# Reshaping a minibinder for the SCAF4 CID domain

Our target is the CID domain of human SR-related and CTD-associated factor 4 (SCAF4).

Target sequence: MDAVNAFNQELFSLMDMKPPISRAKMILITKAAIKAIKLYKHVVQIVEKFIKKCKPEYKVPGLYVIDSIVRQSRHQFGTDKDVFGPRFSKNITATFQYLYLCPSEDKSKIVRVLNLWQKNGVFKIEIIQPLLDMAAGTS

Starting binder: SEEELRARVERALERAAATARPADIRRFRRIGRRLARNGRVSPELREFARTLLRALPMWLSPYFREAFAP

Predicted structure:
């Protein structure tokens, strides 16, 4: 509960910064998410809310937050014990609909992360391919 | 000041992650370790330095550098 509130404050403070977001800031956000792992469903919900509500310039930073949390969790707990990846996948289509509201020049950054996820087995192709197809349909 | 020390370690991290050069990585580690061991700064600032140092492999991974590329 206090850890979830601390995560929320750390995440939403991104909007006080001009992108690109520093690596130190991403590390602090990721650490706060991991500290709140007992309430990981709330952590994921907060990230999904941020991505839905944020201005276009923060869509890619929001994606980088997902990536950082999932990869840190997989590294720290093991790919079979990571709770964040599976939880993010539950609403990932809706999340990417909001992510593609990014500036047009940032669309390639979203595609780049999806390709990295596929190459590194972060999510199965059945999850990744529809999200890649979505990029071709956005304008 | 503690604000200046925090900013210095943050800038060293950004440079090390951006360049991946051994000299920049060594400089970041030196600055980070000195700050983490500095008895004259707050425990919070020391833990901040340790947090950045522990995350170093992730910051330098080719995956993370590619994902964060401009």
């Amino acid at each position: 509960m206090d850890a979830v509130n601390a995560f929320n404050q750390e995440l939403f403070s991104l909007m006080d910064m001009k992108p690109p977001i520093s690596r130190a800031k991403m590390i602090l956000i990721t650490k706060a998410a991991i500290k709140a792992i007992k309430l990981y469903k709330h952590v994921v919900q907060i990230v999904e809310k941020f991505i839905k509500k944020c201005k276009p310039e923060y869509k890619v930073p929001g994606l980088y937050v997902i990536d950082s949390i999932v990869r840190q969790s997989r590294h720290q707990f093991g790919t079979d014990k990571d709770v964040f990846g599976p939880r993010f996948s539950k609403n990932i289509t809706a999340t990417f609909q909001y992510l593609y509201l990014c500036p047009s020049e940032d669309k390639s950054k979203i595609v780049r992360v999806l390709n990295l996820w596929q190459k590194n087995g972060v999510f199965k192709i059945e999850i990744i391919q529809p999200l890649l197809d979505m990029a071709a349909g956005t304008s | 000041s503690e604000e200046e020390l925090r900013a210095r370690v943050e800038r060293a991290l950004e440079r090390a992650a951006a360049t991946a050069r051994p000299a920049d990585i060594r400089r970041f580690r030196r600055i980070g370790r000195r700050l983490a061991r500095n008895g004259r700064v707050s425990p919070e600032l020391r833990e901040f330095a340790r947090t950045l140092l522990r995350a170093l492999p992730m910051w330098l991974s080719p995956y993370f550098r590619e994902a964060f590329a401009p």

Every structure and outcome we discuss comes from computational prediction, not from measurement.

## Around target R23, A24 and K31

We begin with E47W and L52F in the binder's third helix. E47 forms a salt bridge with target K31, while L52 rests against target A24 and I27. With this pair, predicted binding is looser, so we keep the starting design. W47 lies against K31 without the salt bridge, binder T51 loses its hydrogen bond to that lysine, and F52 adds target L28. Losing polar partners for K31 may be the cost, though we cannot separate the mutations.

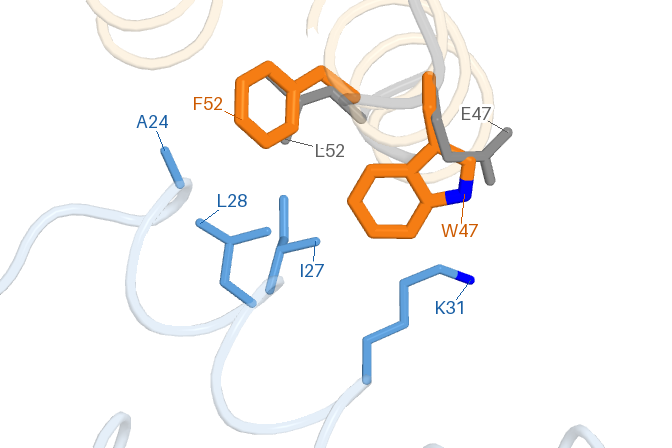
L52F and E47W beside target A24, I27, L28 and K31, with old side chains gray, new ones orange and target residues blue. Here and below, any dashes link polar atoms that lie close in one sampled model; only those that persist from model to model count as bonds in the text.

Next come L13Q in helix one and F64E in helix four. L13 touches target R23 and A24, and F64 touches target R71. There is reason to expect much weaker binding, and we drop both. The binder cannot be placed reliably, so we can only suspect that these polar side chains remove useful hydrophobic packing.

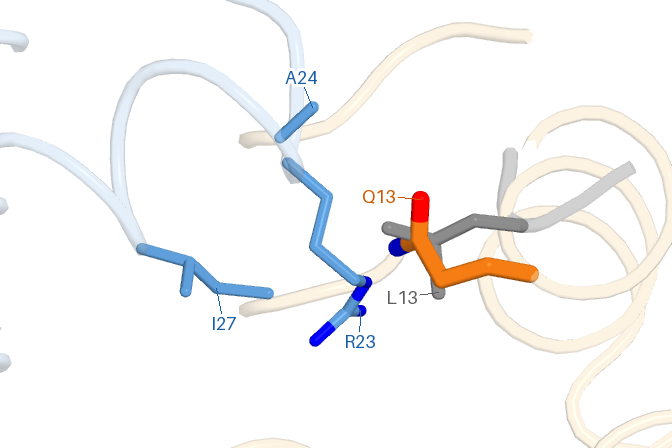
L13Q with target R23, A24 and I27.

Now take A17W in helix one, where the alanine touches target R23. The modelled interface is far better than the starting one, making this the best design so far. W17 still meets R23, while binder W59 and F64 gain contact with target S68. The broad indole ring plausibly gives arginine much more surface to lie against than a methyl group can.

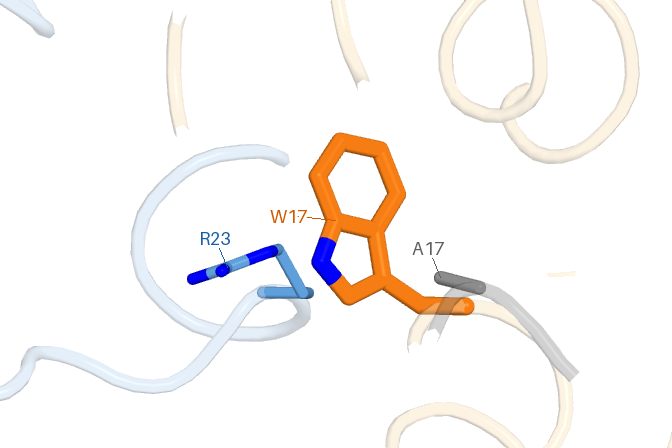
A17W with target R23.

## Between target K31 and S68

This round pairs E47D with F68Y in helix four. E47 has its salt bridge to target K31, and F68 sits against target Y64 and D67. With both mutations in place, the binder is predicted to hold more tightly, and we carry them forward. D47 preserves the salt bridge, while Y68 adds hydrogen bonds to target D67 and the backbone of target Y64 and S68. The new hydroxyl may explain the gain, but the shorter acid could also contribute.

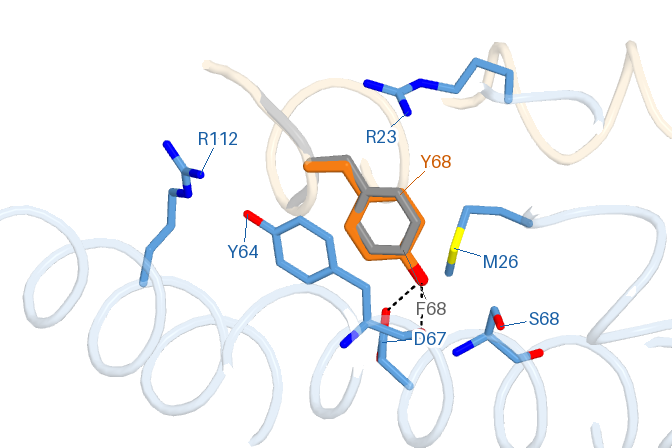
F68Y among target residues including Y64, D67 and S68.

What about W59V? This helix-three tryptophan spans target R23, M26, I27 and S68. The prediction is a probable wash, so W59 stays. Valine reaches only I27, but binder F64 picks up target R23 and M26, perhaps compensating for the missing ring.

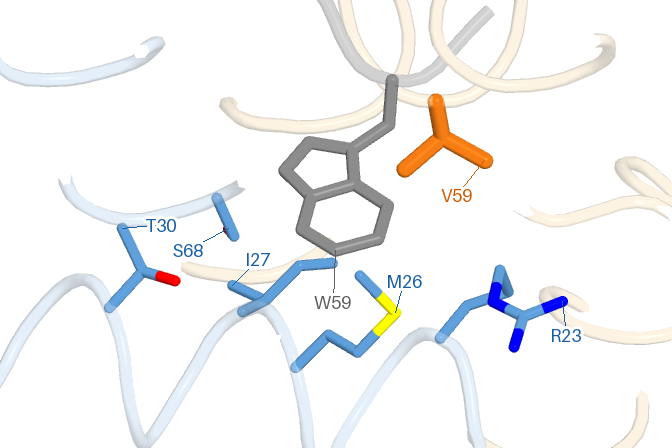
W59V with target R23, M26, I27, T30 and S68.

Now we combine W59F, A67M and Y68F. W59 has the contacts just described, the backbone of A67 in helix four hydrogen-bonds to target R112, and Y68 bonds to target Y64, D67 and S68. Against the target, this variant is predicted to perform far worse than the best design so far, and we discard it. F59 touches only target I27, and F68 lacks the tyrosine's hydrogen bonds. M67 gains packing with target Y64, D67, V113 and L116, but extra nonpolar surface may be a poor trade for polar bonds here. No single mutation can take the blame.

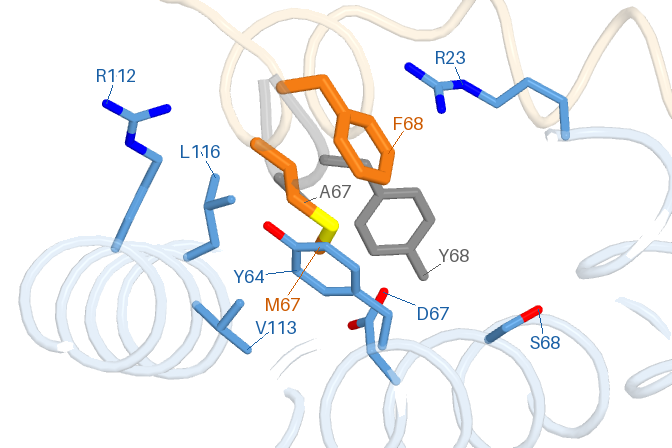
A67M and Y68F among target residues including Y64, D67, V113 and L116.

Consider L13F, M58L and A67K. L13 contacts target R23 and A24, M58 in helix three contacts target R71, Q72 and H75, and A67 has its backbone bond to target R112. For this trio, the prediction is tighter binding, and all three join the best design so far. F13 moves to target I27, and L58 retains Q72 and H75. K67 keeps the backbone bond, adds a salt bridge to target D67, and hydrogen-bonds to target Y64 and S68. Binder E14 and E66 also gain salt bridges, to target R23 and K119 respectively. Better charge pairing is a plausible reason, although this round isolates none of the mutations.

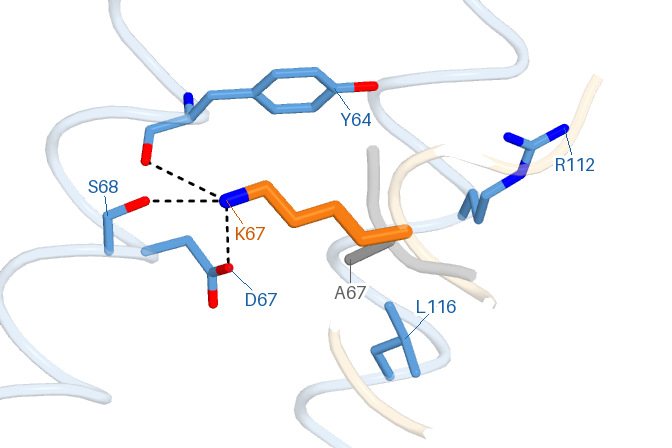
A67K with target Y64, D67, S68, R112 and L116.

## Helix four and the surface around target D67 and L116

We turn to Y63Q and E66Q in helix four. Y63 hydrogen-bonds to target D67 and W117 and nestles against target D67, R71, L116 and N120. E66 touches target L116 and pairs with target K119. We have reason to expect far weaker binding, so neither is kept. Q63 retains only R71, and Q66 merely grazes target R112 and L116. Losing both an aromatic anchor and a salt bridge probably accounts for the drop.

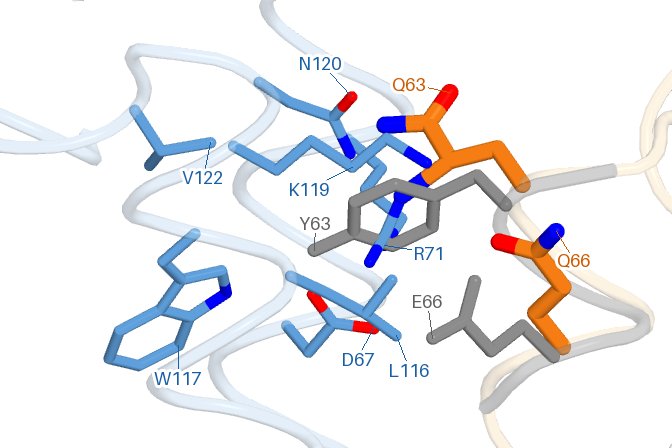
Y63Q and E66Q among target residues including D67, R71, W117 and K119.

The next round combines L52Y, Y63Q and E66I. L52 lies against target A24 and I27, while Y63 and E66 hold the contacts we just covered. The computed interface is far poorer than that of the best design so far, which we retain. No dependable binding arrangement emerges, so there are no new contacts to interpret. The same helix-four losses may be at work.

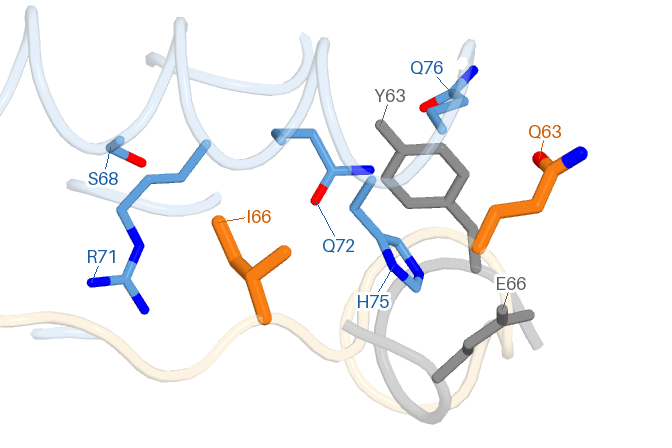
Y63Q and E66I near target S68, R71, Q72, H75 and Q76, with the old binder laid onto the new pose.

Now K67L, alone. The lysine pairs with target D67 and hydrogen-bonds to target Y64, S68 and R112. Once leucine takes its place, modelled binding is looser, so K67 stays. L67 keeps its backbone bonds and touches target Y64, V113 and L116, but the lysine's side-chain bonds vanish, as does the bridge from binder E66 to target K119. This suggests that a positive charge near target D67 is worth more than added hydrophobic contact.

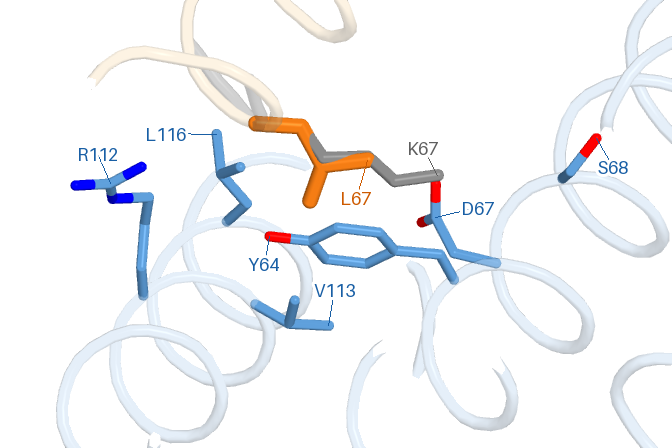
K67L with target Y64, D67, S68, R112, V113 and L116.

One position along, we try Y68I. In the best design so far, this tyrosine leans on target R23 and Y64, no longer making its earlier hydrogen bonds. The prediction points to a large impairment, and we keep Y68. Isoleucine holds R23 but loses Y64, and binder Y63 stops packing against target D67. A short, branched side chain probably cannot span this site as a ring does.

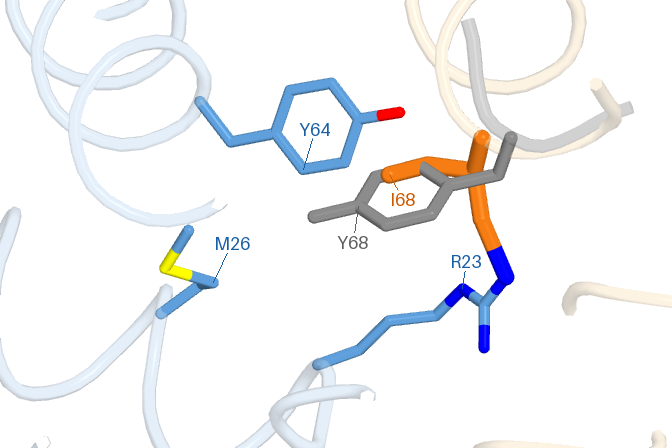
Y68I with target R23, M26 and Y64.

Here are Y63E and Y68F together. Y63 bonds to target D67 and W117, and Y68 touches target R23 and Y64. This variant is expected to fare far worse against the target, and we set it aside. Its placement is too uncertain to give contacts. Glutamate might be repelled by target D67, but the effect of Y68F is mixed in.

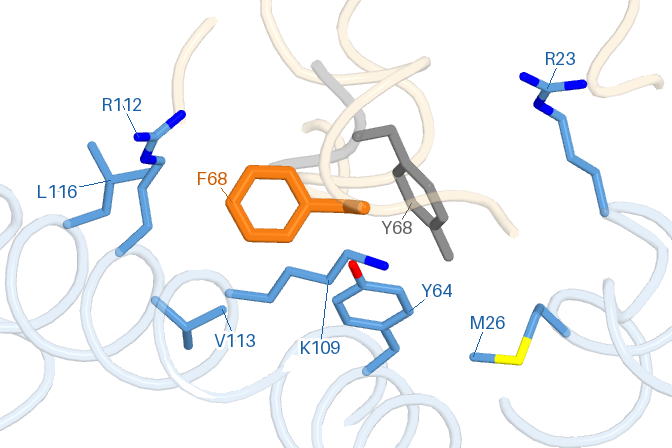
Y68F among target residues including R23, M26, Y64 and R112.

What does Y63Q do by itself? It replaces the side chain that bonds to target D67 and W117 and lies against target R71, L116 and N120. Here predicted binding is looser, so Y63 remains. Glutamine hydrogen-bonds to R71 and N120 but gives up D67, W117 and L116. Apparently the new bonds cannot replace the tyrosine's combination of ring and hydroxyl.

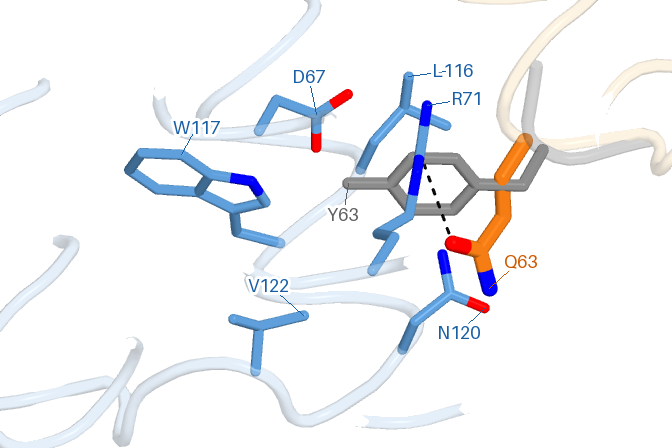
Y63Q with target D67, R71, L116, W117, N120 and V122.

## From target H75 to the binder's tail

Take L58S, Y63R and P70Y. L58 touches target Q72 and H75, Y63 occupies its site by target D67 and W117, and the backbone of P70, in the tail, bonds to target R112. We can expect much weaker binding, and none is carried forward. The binder shifts: S58 only brushes H75, R63 finds no lasting partner, and Y70 meets target R23, M26 and Y64. Binder K67 also ends up near the like-charged target R71. Lost packing and repulsion may both contribute.

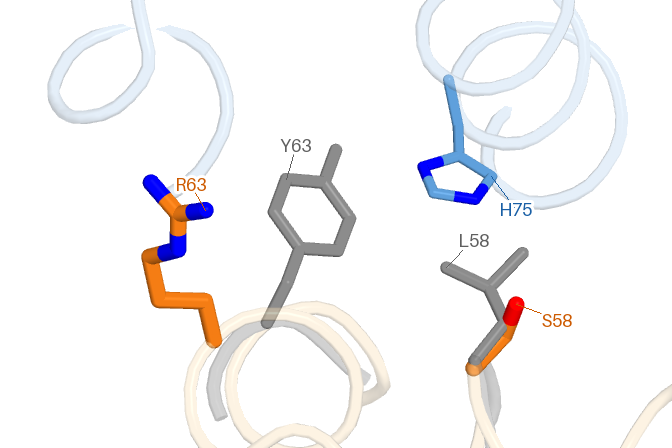
Y63R and L58S with target H75, the old binder laid onto the new pose.

## What this target wants

The best design overall carries L13F, A17W, E47D, M58L, A67K and F68Y. Its interface is confidently modelled and predicted to be far better than the starting one.

Final sequence: SEEELRARVERAFERAWATARPADIRRFRRIGRRLARNGRVSPELRDFARTLLRALPLWLSPYFREKYAP

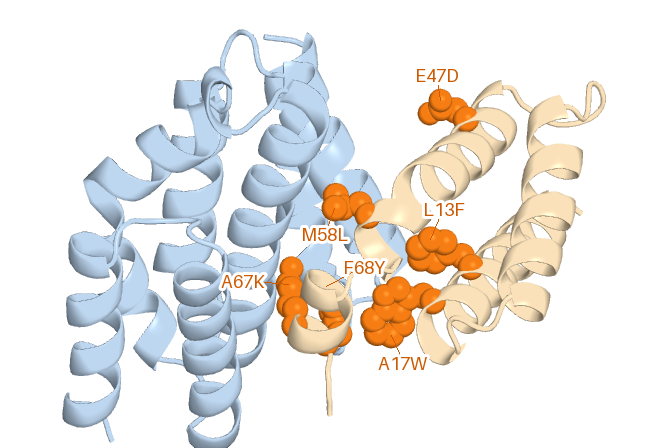
The final complex, with the target pale blue, the binder pale orange and side chains that differ from the start as orange spheres.

The predictions favor aromatic side chains at three binder positions: tryptophan at 17 against target R23, tyrosine at 63 reaching target D67 and W117, and tyrosine at 68 across target R23 and Y64. They also favor lysine at binder position 67, paired with target D67.

Less certainly, because these were changed only in combination, they favor acids at binder positions 47 and 66, facing target K31 and K119, and hydrophobic residues at binder positions 13, 52, 58 and 64. Binder position 59 tolerates valine.

Within the binder, the predictions argue against glutamine at 63, leucine at 67 and isoleucine at 68, and they caution against either charge at 63. New contacts alone are no sign of progress, especially when they cost a well-placed ring or salt bridge.